The starting design is a 79-residue minibinder that lays its second and third helices, and the loop between them, across a largely helical face of its target, a DUF357 domain-containing protein from Methanobacteriaceae. All structures and binding effects here are computed, not measured.

Target: MIENLEWEEKILKDIDKLENNLKEIEGLNFSKKEEEAKLRAKDYMEDCKYYLKKGDQITSFECISYSHGLVDTLRIIHEII

Starting design: MSLEEEFERIAEYIRRIARENPEGGEVAERIGEEALRKARKSLESFEDYEEREEEIRGELERLKLLFLAALEIYRERNS

Helix 3 runs along the site, with Leu66 against target Tyr66, Gly69 and Leu70. Helix 2 stretches from target Ile76 to target Trp7. Residues belong to the binder unless marked as the target's, and each step alters the template, the best design so far.

## Step 1: Position 46

Would the binder bind better or worse with tyrosine in place of Phe46?

Prediction: Worse, apparently. The loop phenylalanine rests against target Trp7, Gln57 and Ile58. Tyrosine adds only a hydroxyl, but the variant cannot be placed reliably, so contacts offer no explanation. Phe46 stays.

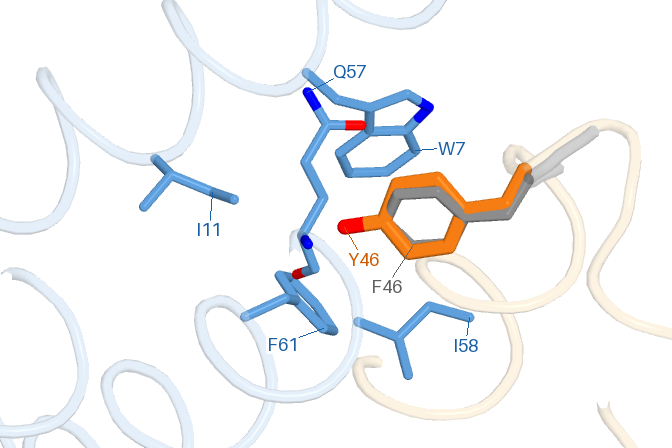
Tyrosine (orange) in place of Phe46 (gray), overlaid on the template's pose, with target Trp7, Gln57 and Ile58 (blue). Here and below, any dashes link polar atoms that lie close in one sampled model; the description keeps to bonds found in a majority of the models.

## Step 2: Position 73

Does the binder hold on more tightly with serine in place of Ile73?

Prediction: Seemingly not; its grip loosens greatly. On helix 3, isoleucine lies against target Glu34 and Ile77. Small, polar serine probably cannot supply that packing, and no dependable pose emerges. The swap is dropped.

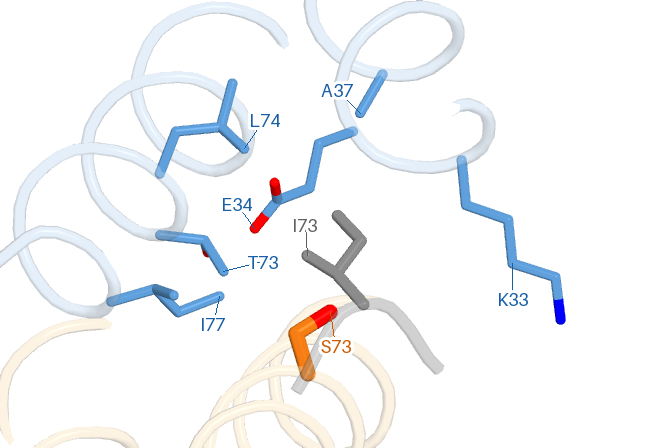
Serine in place of Ile73, near target Glu34 and Ile77.

## Step 3: Position 62

Would you expect serine in place of Arg62 to loosen the hold?

Prediction: No, the hold is about the same. This helix 3 arginine hydrogen-bonds to target Tyr44 and leans on target Tyr66, whereas serine meets only target Glu62. The arginine's contacts seem dispensable, though the template keeps it.

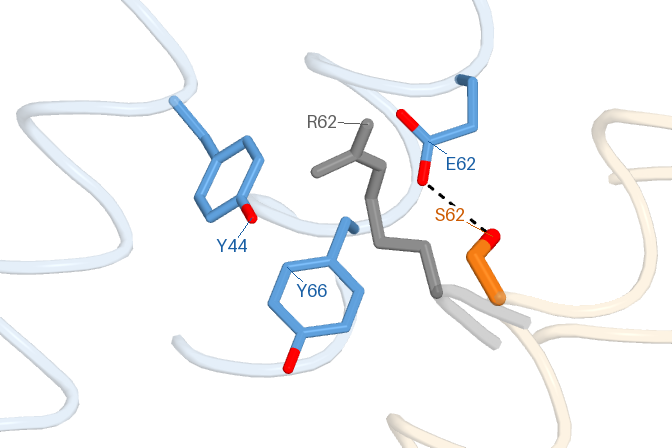
Serine in place of Arg62, with target Tyr44, Glu62 and Tyr66.

## Step 4: Position 59

Does binding rise with phenylalanine in place of Glu59?

Prediction: Yes, it rises sharply. Glutamate on helix 3 puts a negative charge beside target Glu62. The neutral ring lies against target Glu62 and Ser65, probably easing repulsion while burying more surface. Ile31 also gains contact with target Gly69 and Asp72. This becomes the template.

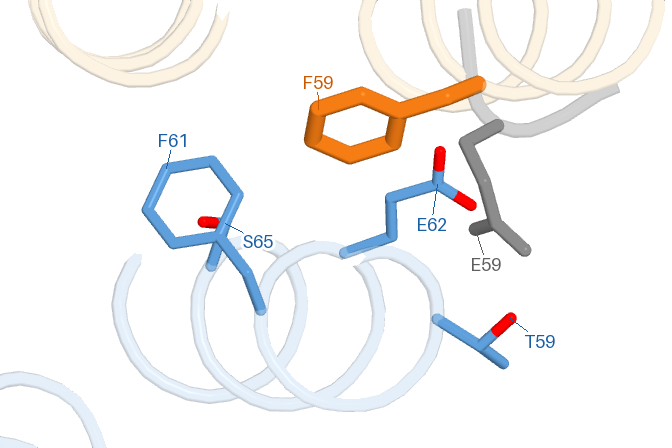
Phenylalanine in place of Glu59, with target Phe61, Glu62 and Ser65.

## Step 5: Positions 30, 56 and 76

How is binding affected by glutamine in place of Arg30, leucine in place of Ile56 and aspartate in place of Glu76?

Prediction: Negatively. Gln30 on helix 2 still meets target Ile76, and Leu56 on helix 3 reaches target Ile58. The shorter Asp76, however, loses hydrogen bonds to target Ser31 and the backbone of target Lys33. That may contribute, though no swap is tested alone. None is kept.

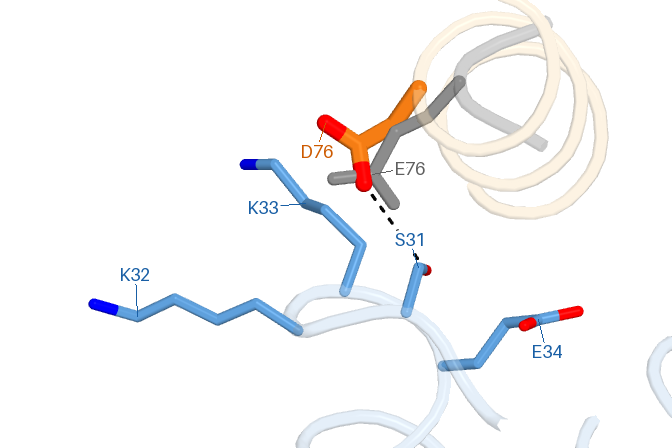
Aspartate in place of Glu76, near target Ser31 and Lys33.

## Step 6: Position 59

How should asparagine in place of Phe59 rank against the template?

Prediction: Far below it. Asparagine touches target Ile58 and Glu62 but leaves target Ser65. Since it too is neutral, phenylalanine probably offers more than charge removal, namely a broad nonpolar surface. Phe59 remains.

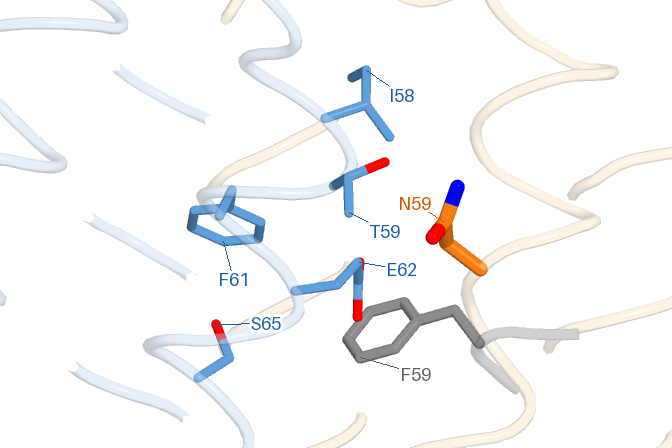
Asparagine in place of Phe59, with target Ile58, Glu62 and Ser65.

## Step 7: Position 45

Would binding be better or worse with tyrosine in place of Ser45?

Prediction: Much worse, apparently. Serine, at the end of helix 2, grazes target Trp7, while tyrosine lies against target Lys10 and Arg62 loses target Tyr66. The ring may be too bulky for this edge of the site. Serine stays.

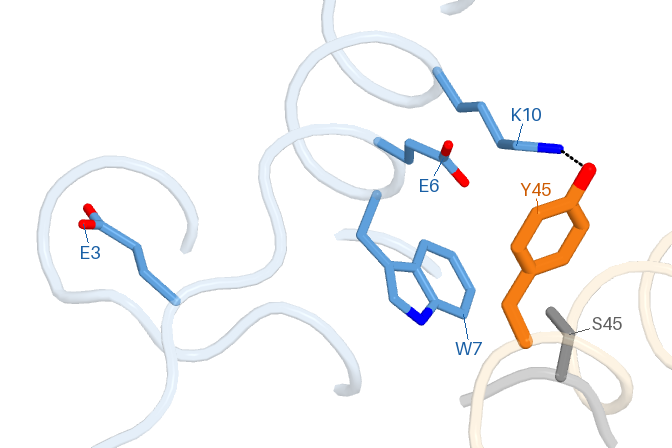
Tyrosine in place of Ser45, near target Trp7 and Lys10.

## Step 8: Position 72

Does aspartate in place of Glu72 give a tighter grip?

Prediction: Seemingly not; the grip stays similar. Both acids touch target Lys33 from helix 3, and aspartate adds a salt bridge to it. Competition from water may leave that pairing worth little. The template is unchanged.

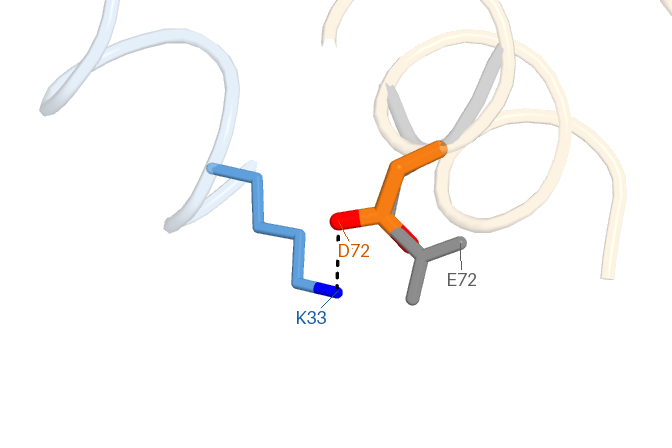
Aspartate in place of Glu72, beside target Lys33.

## Step 9: Position 42

Would you expect glycine in place of Ser42 to loosen the hold?

Prediction: No, it tightens it. Serine on helix 2 presses against target Trp7 and Phe61, which glycine only brushes. Yet Ser45 now hydrogen-bonds to target Trp7, and Phe46 reaches target Phe61. Glycine usually costs helix stability, but here it may let its neighbours settle against these rings. This is the new template.

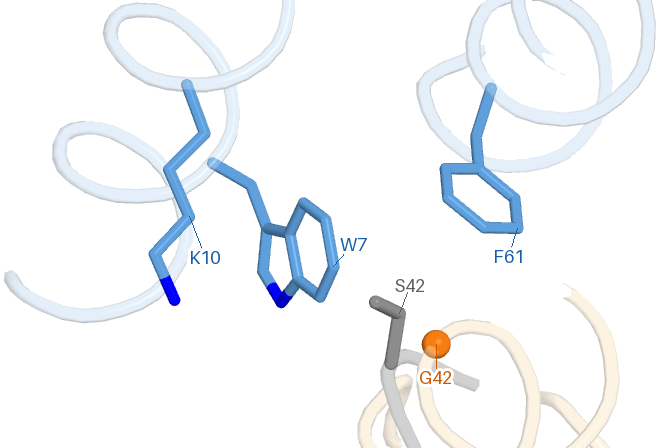
Glycine in place of Ser42, with target Trp7 and Phe61.

## Step 10: Positions 31, 45 and 46

Does binding rise with leucine in place of Ile31, glycine in place of Ser45 and tyrosine in place of Phe46?

Prediction: No, it falls steeply. Leu31 on helix 2 keeps target Thr73 and Ile76 and adds target Asp72. Gly45 loses the hydrogen bond to target Trp7, and Tyr46 retains only target Ile58. Releasing that tryptophan is a plausible cause, but no single swap can be blamed. All are discarded.

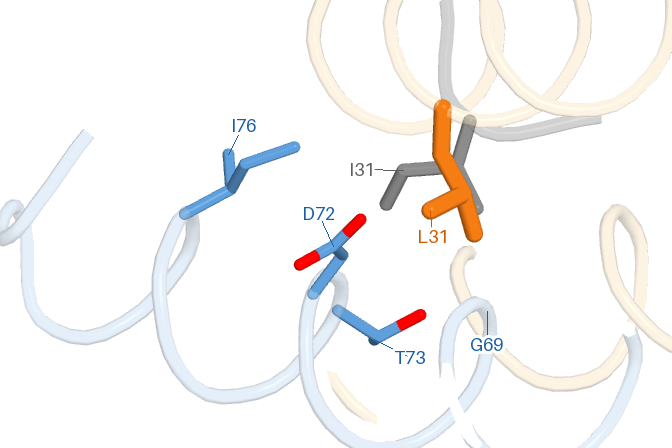
Leucine in place of Ile31, with target Asp72, Thr73 and Ile76.

## Step 11: Positions 59, 61 and 66

How is binding affected by glutamate in place of Phe59, arginine in place of Glu61 and serine in place of Leu66?

Prediction: Very negatively. No trustworthy pose emerges for these helix 3 swaps. Glu61 has no lasting target contact, so likelier causes are returning an acid beside target Glu62 and removing leucine from target Tyr66, Gly69 and Leu70. The template stands.

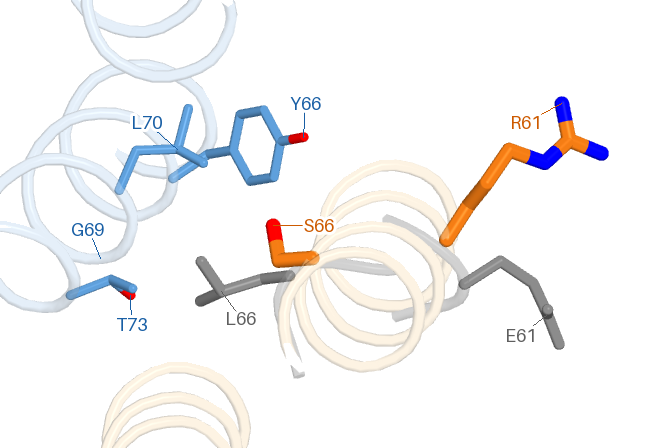
Serine in place of Leu66 and arginine in place of Glu61, overlaid on the template's pose, with target Tyr66, Gly69 and Leu70.

## Step 12: Positions 31, 39 and 76

Where should a variant rank with leucine in place of Ile31, valine in place of Ala39 and lysine in place of Glu76?

Prediction: Far below the template. Leu31 again adds target Asp72, and Val39 on helix 2, like alanine, only skims target Phe61. Lys76 loses the hydrogen bond to target Ser31 and most contact with target Lys33, perhaps through charge repulsion. The effects cannot be separated, and nothing carries forward.

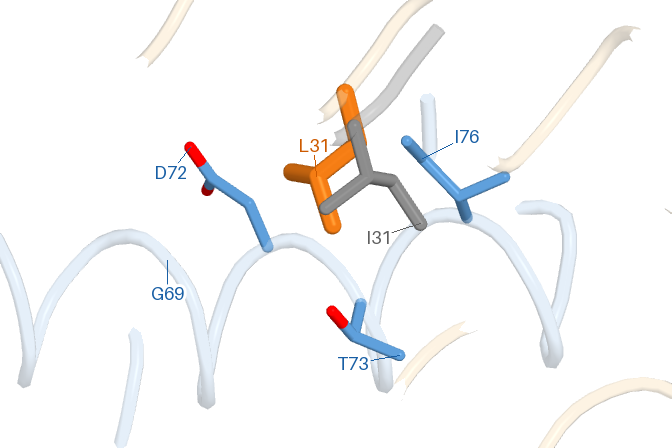
Leucine in place of Ile31, near target Gly69, Asp72, Thr73 and Ile76.

## Step 13: Position 47

Would the binder bind better or worse with lysine in place of Glu47?

Prediction: Neither, it should be similar. A like-charge pairing with target Glu3 becomes a salt bridge, but this loop position may be too exposed to matter. Glu47 stays.

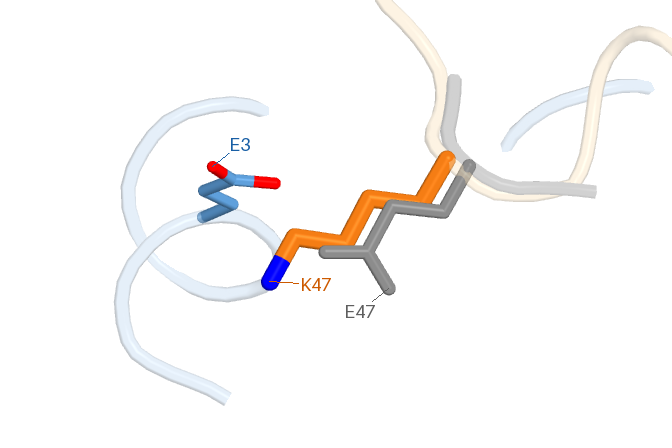
Lysine in place of Glu47, beside target Glu3.

## Step 14: Positions 31, 46 and 74

Does the binder hold on more tightly with valine in place of Ile31, tyrosine in place of Phe46 and alanine in place of Tyr74?

Prediction: Seemingly yes. Val31 keeps target Thr73 and trades target Ile76 for Gly69. Tyr46 leaves target Phe61, retains its other partners and hydrogen-bonds to target Gln57. Ala74 on helix 3 nearly lets go of target Ile77. The new bond may help, but tyrosine alone fares worse in step 1, so credit belongs to the combination. All three enter the template.

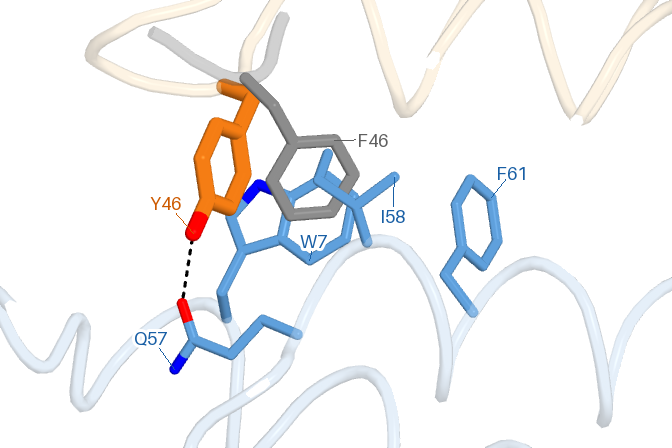
Tyrosine in place of Phe46, with target Trp7, Gln57 and Ile58.

## Step 15: Position 69

Would you expect leucine in place of Ala69 to loosen the hold?

Prediction: Yes, it loosens. Alanine on helix 3 grazes target Tyr66 and Leu70, and leucine merely brushes target Arg40 and Leu70. Distant Tyr46 loses target Gln57, suggesting that the bulk shifts the binder. Alanine is retained.

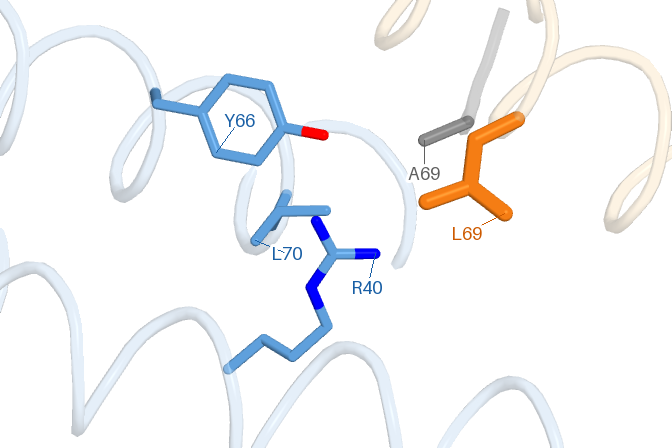
Leucine in place of Ala69, near target Arg40, Tyr66 and Leu70.

## Step 16: Positions 42, 59 and 66

Does binding rise with alanine in place of Gly42, tryptophan in place of Phe59 and alanine in place of Leu66?

Prediction: No, it falls a long way. Ala42 meets target Trp7 and Phe61 more fully, with a backbone hydrogen bond to the former. However, Trp59 loses target Ser65, Ala66 loses target Gly69 and Leu70, and Tyr46 parts from target Gln57. Together the losses probably outweigh the gains, and the swaps are dropped.

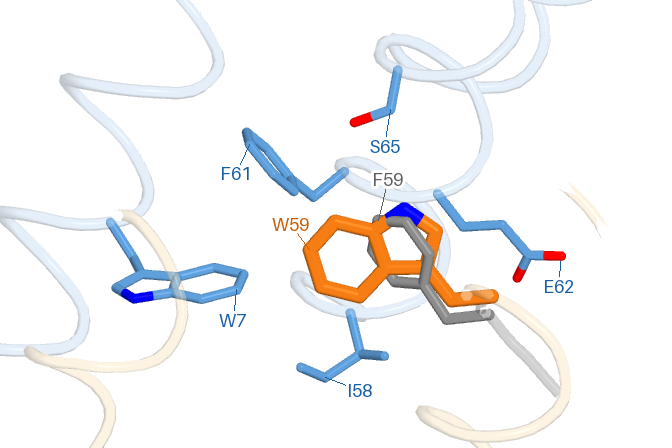
Tryptophan in place of Phe59, with target Phe61, Glu62 and Ser65.

## What the target favors

The best design comes from step 14. It carries Val31, Gly42, Tyr46, Phe59 and Ala74, and is predicted to bind far better than the start.

Final design: MSLEEEFERIAEYIRRIARENPEGGEVAERVGEEALRKARKGLESYEDYEEREEEIRGFLERLKLLFLAALEIARERNS

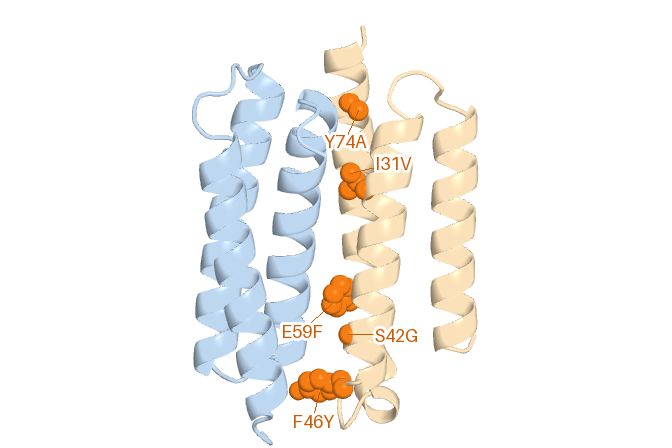
The final complex, with the target pale blue, the binder pale orange and side chains that differ from the start as orange spheres.

The predictions favor a nonpolar stripe along helix 3: phenylalanine at 59 against target Phe61, Glu62 and Ser65, isoleucine at 73 against target Ala37 and Thr73, and probably leucine at 66, which is only changed alongside other swaps. Near target Trp7 they favor glycine at 42, serine at 45 and an aromatic ring at 46, where tyrosine succeeds only in company with Val31 and Ala74. Glutamate at 76, beside target Lys33, also seems worth keeping.

They disfavor acidic or small polar residues at 59, serine at 73, and bulk at 45 or 69. Added salt bridges at 47 and 72 bring no clear predicted gain, suggesting that a close fit matters more here than extra charge pairs.